Interviewer: The target is an Sm domain-containing protein from Tubulinosematidae: MPATNIFESFINKEISVKTQDTMYYGKLISIDGYLNCILENSTIVFNNNELKEDVLFIKGASIDHISIK

The starting nanobody is: EVQLVESGGGLVQPGGSLRLSCAASGGTSDILTMGWFRQAPGKEREFVAAINWSGRPKAYADSVKGRFTISADNSKNTAYLQMNSLKPEDTAVYYCAKEDYSGREDWGQGTLVTVSS

This is the structural model for those sequences.
């Protein structure tokens, strides 16, 4: 019987992540209690630029907040 | 043994505010994350908000973003949920939860919030 963490319900949901200068959007595939996140099929919005990444790691210490649909 | 005690629930009118508290006691030096969940009658328990115990990164359900604010006071081993602009759909029993560094979860017994005119 594997232990579940309080973030289990976030997995596979679309989320947004706000850091100081950047918004990230994608499907959450991993998160820990430090809020380190791995996103899949990500869109990165910085200034007037939009970038796409297949897999993206975001360090929790850089995060202001996460919003979960 | 860690104990979580929620307080601050009650009856409030739509548009009103409440602040919930979750006081942790026992082996609190191991806290990694504190969070709030809620369960309305006949519904599954849903995530509301969480905060890393450092006080910095936070997570919110979209349904409460901009209205609810989670915070922590490590000197009091307490997490808070400031709930503003309350709506009838926010009516639920609110549970505090914690996760420690080993992945162990602990849950409080819940505090009832009723939003009704």
């Amino acid at each position: 019987m594997p232990a579940t963490n309080i973030f289990e319900s976030f997995i596979n949901k679309e989320i947004s992540v706000k850091t100081q200068d950047t918004m990230y959007y994608g499907k959450l595939i991993s998160i820990d209690g430090y809020l380190n996140c791995i996103l899949e099929n990500s869109t990165i919005v910085f200034n007037n630029n939009e970038l796409k990444e297949d897999v993206l790691f975001i360090k929790g210490a850089s995060i202001d907040h996460i919003s979960i649909k | 043994e860690v104990q979580l005690v929620e307080s601050g629930g009650g009856l409030v009118q739509p548009g009103g505010s409440l602040r919930l508290s979750c006081a942790a006691s026992g082996g609190t030096s191991d806290i990694l994350t504190m969070g709030w969940f809620r369960q309305a009658p006949g519904k599954e328990r849903e995530f509301v908000a969480a905060i890393n115990w450092s006080g910095r990164p936070k997570a919110y359900a979209d349904s409460v973003k901009g209205r609810f604010t989670i915070s922590a006071d490590n000197s009091k081993n307490t997490a808070y949920l400031q709930m503003n602009s309350l709506k009838p759909e926010d009516t639920a029993v609110y549970y505090c939860a914690k996760e420690d560094y080993s992945g162990r979860e602990d849950w409080g017994q819940g505090t009832l919030v009723t939003v009704s005119s």

Every structure and effect on binding here is computed, not measured.

The first trial is N52Y/K58T, in the binder's CDR2. N52 hydrogen-bonds to the backbone of target G33, and K58 pairs backbones with target I66. What happens?

Designer: It is predicted to be deleterious. No reliable binding geometry emerges to show why.

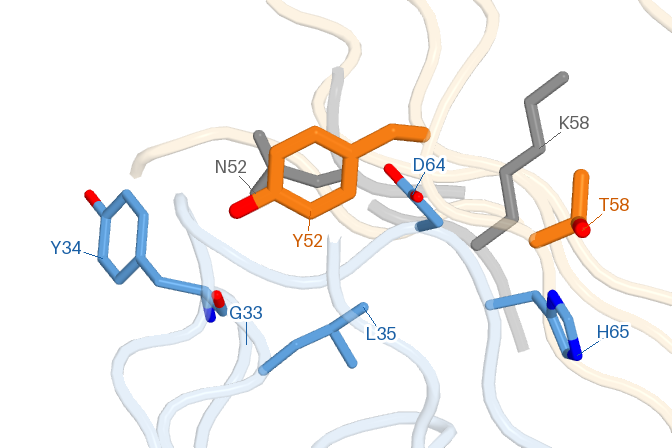
N52Y/K58T near target G33 and D64, with old side chains gray, new ones orange and target residues blue. The close-ups each come from a single predicted structure, whose polar contacts are dashed; the discussion ignores those that don't recur across predictions.

Interviewer: And R56A/K58P/A97V/Y101D? R56 bonds to target A61's backbone; in CDR3, A97 grazes target I6 and Y101 rests on target Y34.

Designer: Strongly deleterious, by prediction, with no dependable placement. Proline lacks a backbone NH and may disturb the pairing at 58.

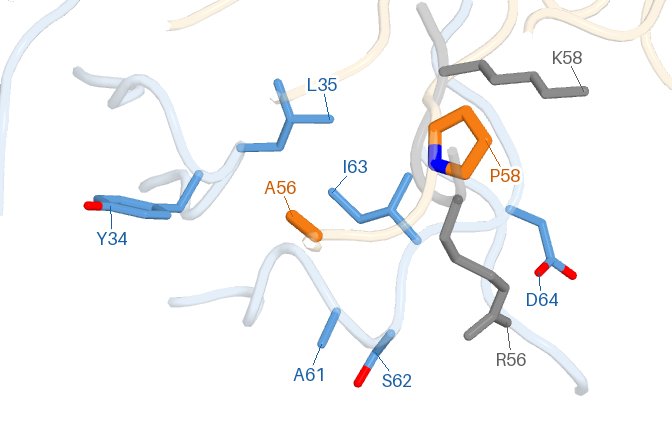
R56A/K58P near target A61 and D64.

Interviewer: What about A50T/R56E/P57L/Y101I? In CDR2, A50 touches target F7, and P57 nestles against target L35, G60 and I63.

Designer: The prediction is strongly deleterious, the geometry unresolved. Larger side chains may crowd these nonpolar contacts.

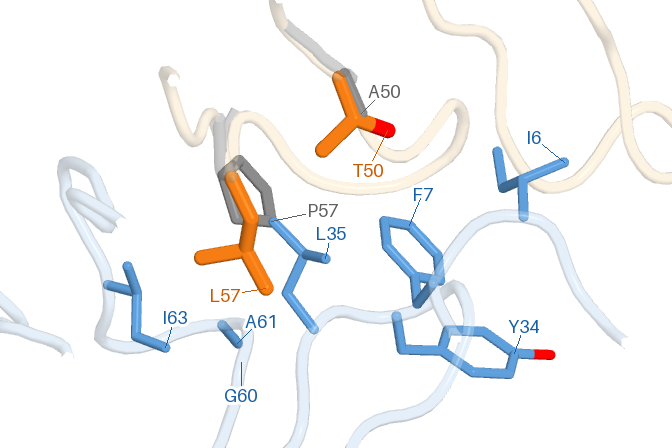
A50T/P57L overlaid on the parent pose, near target F7 and L35.

Interviewer: In L32I/P57H/K58H/A59K, CDR1's L32 starts against target G33 and Y34, and CDR2's A59 against target F10.

Designer: That is predicted to be strongly deleterious. The placement is uncertain, but burying lysine beside phenylalanine could be costly.

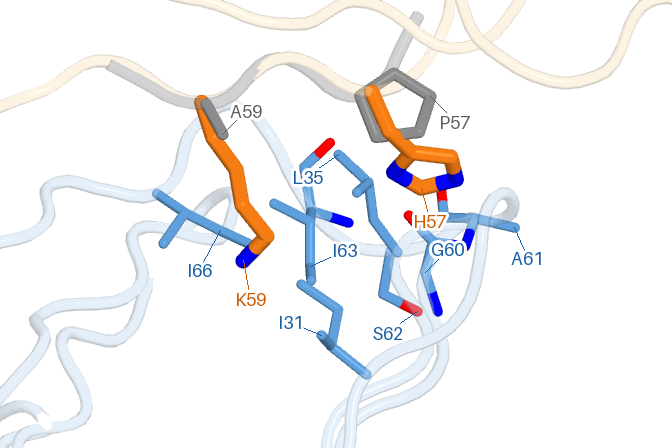
P57H/A59K overlaid on the parent pose, near target L35 and I66.

Interviewer: And T33W/E99I/Y101W? CDR1's T33 touches target I6 and F7 and bonds to target G33's backbone. CDR3's E99 touches target N5 and bonds to target I6's backbone.

Designer: A strongly deleterious prediction, without a trustworthy complex. Tryptophan may not fit, and isoleucine's side chain cannot hydrogen-bond.

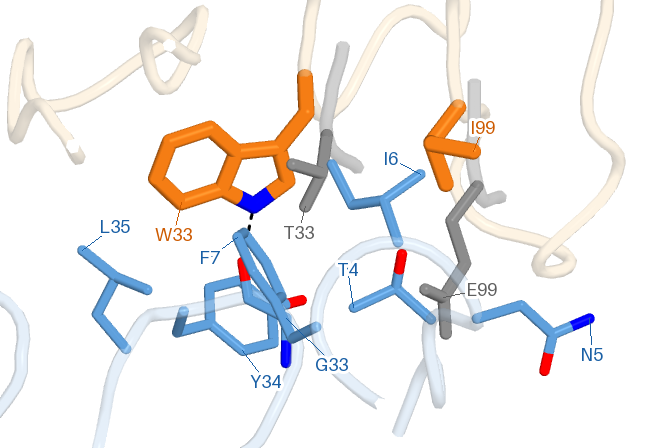
T33W/E99I near target I6 and F7.

Interviewer: How does R56T/A59Y fare, changing the contacts with target A61 and F10?

Designer: It is predicted to be strongly deleterious. No clear arrangement emerges; tyrosine may need more room than position 59 offers.

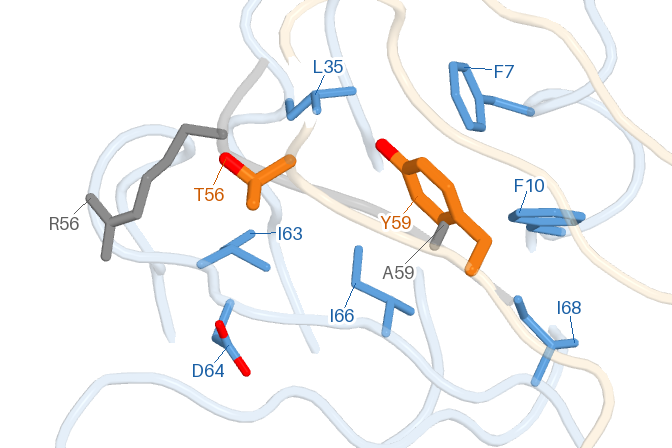
R56T/A59Y near target F10 and I63.

Interviewer: And L32T/T33I/R56H, altering both CDR1 contacts with target G33?

Designer: Deleterious in the prediction, with uncertain geometry. Losing T33's hydroxyl may cost a hydrogen bond.

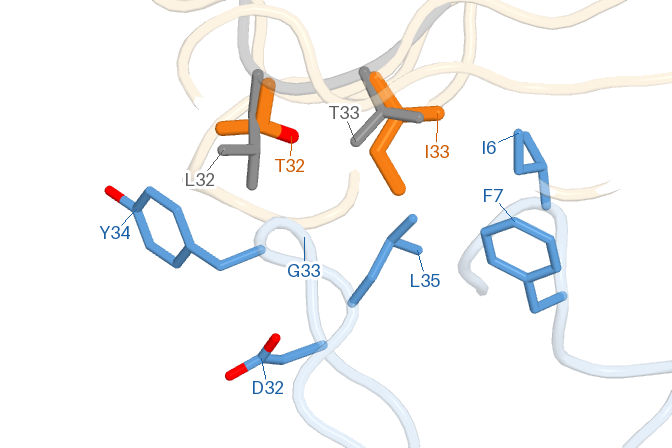
L32T/T33I near target G33 and Y34.

Interviewer: N52R/P57I/Y101I replaces residues touching target G33, L35 and Y34, respectively.

Designer: The predicted effect is strongly deleterious, with no settled position. Proline's ring may be needed to shape CDR2, though nothing isolates it.

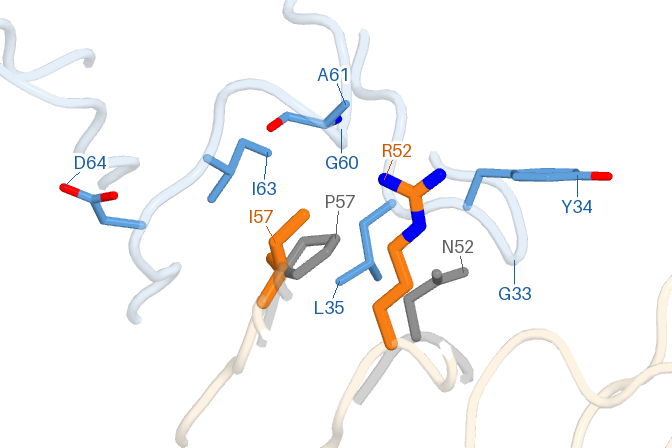
N52R/P57I near target G33 and L35.

Interviewer: What of N52F/K58S, at the bonds to target G33 and I66?

Designer: It is predicted to be strongly deleterious, again without reliable contacts. Together with the tyrosine variant, it suggests that aromatic rings fit poorly at 52.

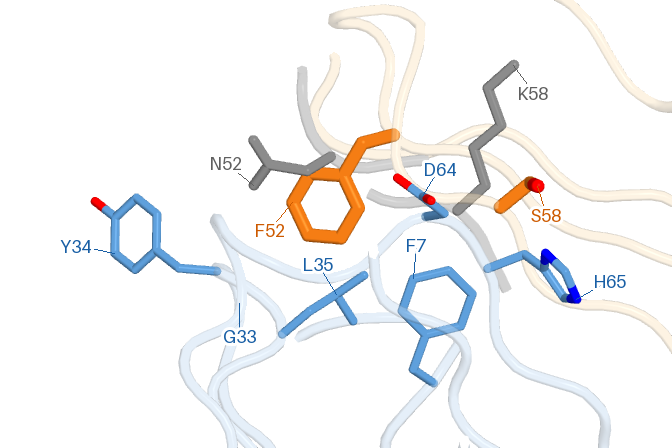
N52F/K58S near target G33 and D64.

Interviewer: And N52V/K58R/E99Q, which also changes the contact with target N5 and I6?

Designer: Predicted to be neutral, so the starting design remains the parent sequence. V52 trades its hydrogen bond for contact with target L35, R58 pairs backbones with target D64 and I66, and Q99 bonds to the backbones of target T4 and I6. P57 loses target L35, so gains and losses may cancel.

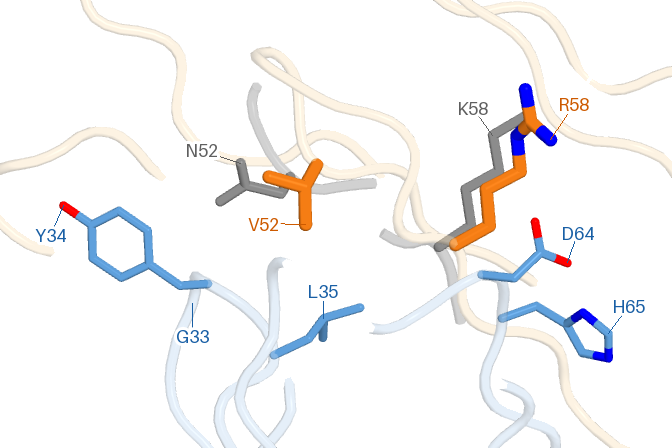
N52V/K58R near target L35 and D64.

Interviewer: What about L32I/N52S/A59S, at contacts with target Y34, G33 and F10?

Designer: The prediction is strongly deleterious, with no credible placement. Serine at 59 may suit its nonpolar surroundings poorly.

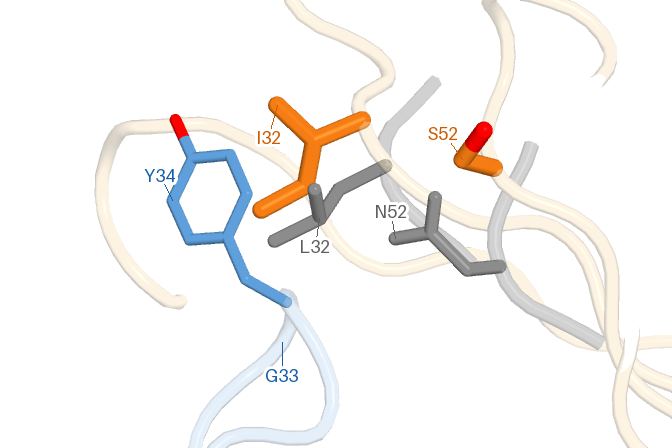
L32I/N52S near target G33 and Y34.

Interviewer: R56G/A97I changes the residues that bond to target A61 and graze target I6. The result?

Designer: It is predicted to be beneficial and becomes the parent sequence. G56 makes no lasting contact, while I97 lies against target I6, which CDR3's E105 releases. Better hydrophobic coverage may outweigh the lost bonds, although glycine's flexibility could also contribute.

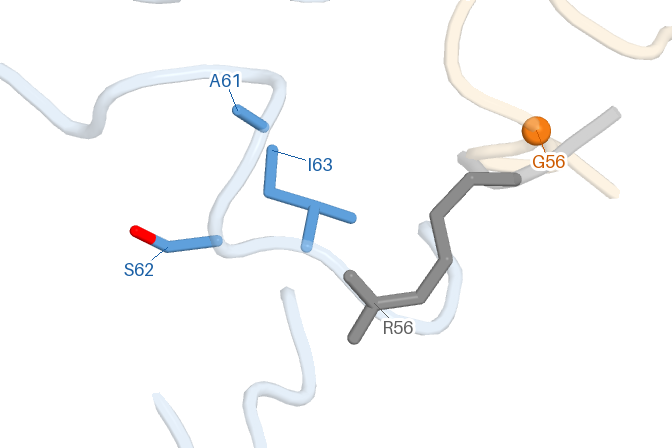
R56G near target A61, S62 and I63.

Interviewer: And S29F/K58A/E99D/Y101R? CDR1's S29 has no stable contact. K58 now pairs with target D64 and I66, E99 engages target T4, N5 and I6, and Y101 touches target Y34.

Designer: Strongly deleterious, as predicted from the model. F29 stays uninvolved and R101 bonds to target Y34, but A58 loses target D64, D99 loses target T4, and framework D62 loses its bond to target S67. The thinner hydrogen-bond network may be responsible.

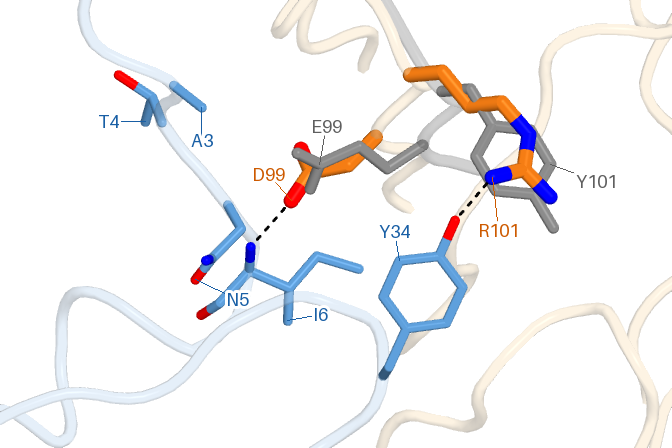
E99D/Y101R near target T4 and Y34.

Interviewer: How about T33S/A50S/P57R/E99I, where the old residues cover target I6, F7, L35 and I63?

Designer: It is predicted to be strongly deleterious, with the geometry in doubt. More polar side chains at 33, 50 and 57 probably match this hydrophobic surface badly.

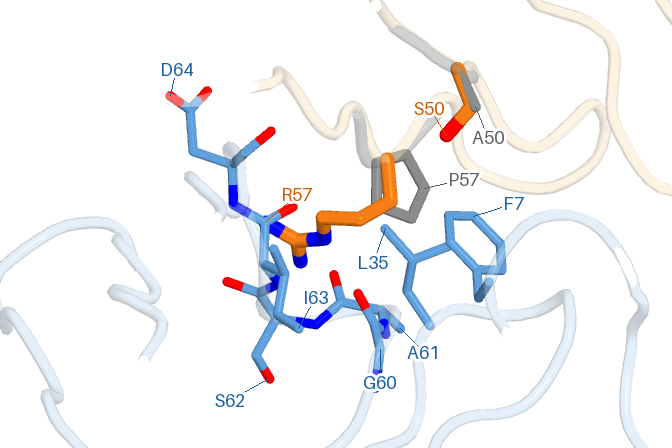
A50S/P57R overlaid on the parent pose, near target F7 and I63.

Interviewer: And N52A/S54E/Y101R/E105T? N52 bonds to target G33 and E105 to target N5. Y101 rests on target Y34, which CDR2's S54 brushes.

Designer: This is predicted to be beneficial and is carried forward. A52 meets target Y34, E54 and R101 only skim it, and T105 brushes target T4. E99 loses its bond to target I6. Alanine's compact packing may help, but the contacts do not readily explain the gain.

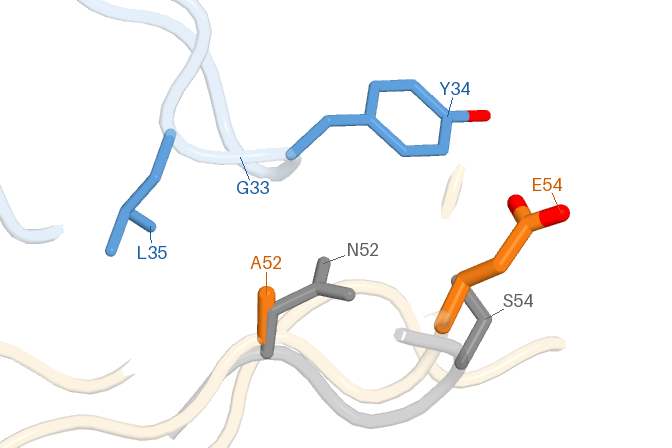
N52A/S54E near target G33 and Y34.

Interviewer: What about W53L/K58M/S102Y? K58 pairs with target D64 and I66; CDR2's W53 and CDR3's S102 lack persistent contacts.

Designer: A beneficial prediction makes this the parent sequence. M58 keeps the pairing, and L53 and Y102 remain unengaged. P57 gains target G60, A59 gains target F7 as T33 loses it, and E99 regains its bond to target I6. The effect may be indirect, through loop adjustments.

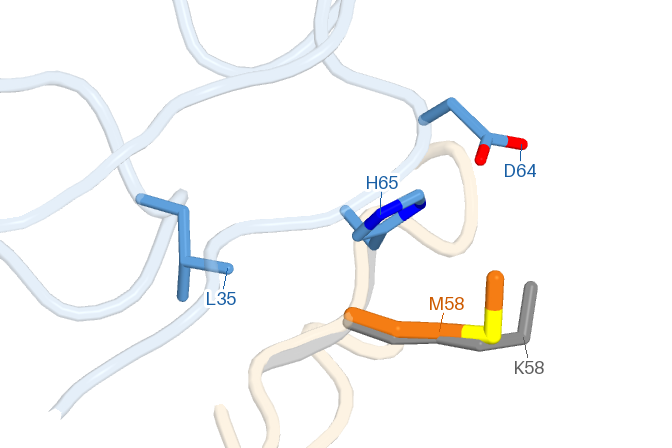
K58M near target D64 and H65.

Interviewer: And L32A/I97P/T105D? L32 touches target G33 and Y34, I97 touches target I6, and T105 skims target A3 through N5.

Designer: It is predicted to be strongly deleterious. The binder shifts: A32 loses target Y34, P97 hardly reaches target I6, D105 disengages and M58 unpairs from target D64. New packing elsewhere apparently cannot compensate.

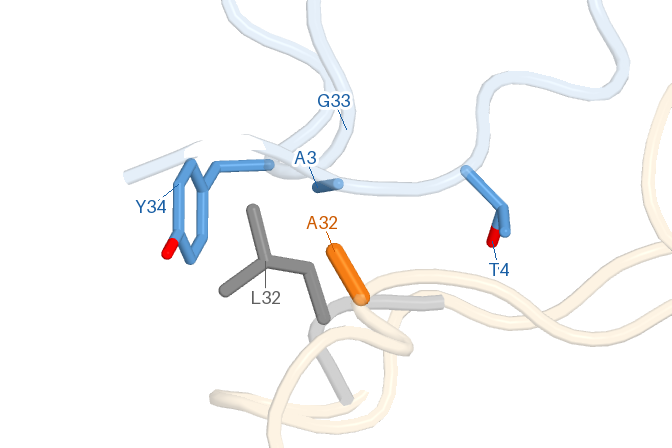
L32A near target G33 and Y34.

Interviewer: Which design is best overall?

Designer: The one combining R56G/A97I, N52A/S54E/Y101R/E105T and W53L/K58M/S102Y. Together these replacements are predicted to be strongly beneficial relative to the start, with a confidently modelled interface.

Its sequence is: EVQLVESGGGLVQPGGSLRLSCAASGGTSDILTMGWFRQAPGKEREFVAAIALEGGPMAYADSVKGRFTISADNSKNTAYLQMNSLKPEDTAVYYCIKEDRYGRTDWGQGTLVTVSS

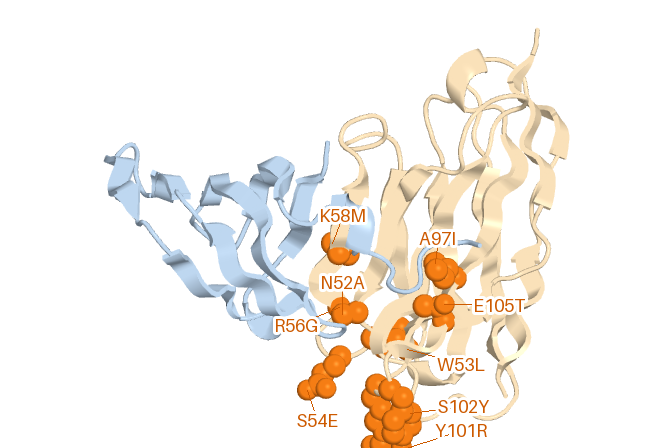
The final complex, with the target pale blue, the binder pale orange and changed side chains as orange spheres.

Interviewer: What does this target want from a binder?

Designer: The predictions favor nonpolar cover for target I6, F7 and F10, supplied by framework F37 and F47, small A50 and A59, and the larger I97. They also favor backbone pairing from binder positions 58, 60 and 62 to the target strand at D64, I66 and I68. Lysine, arginine and methionine all sustain that pairing at 58.

Around this core, they favor L32 and a compact residue at 52 against target Y34, and P57 against target L35, G60 and I63. T33, and glutamate or glutamine at 99, supply hydrogen bonds to the target backbone.

They disfavor variants with aromatics at 52, proline at 58 or 97, larger or polar residues at 50 and 59, or replacements of L32, T33 and P57. Because every trial combines replacements, each single-position preference remains an inference.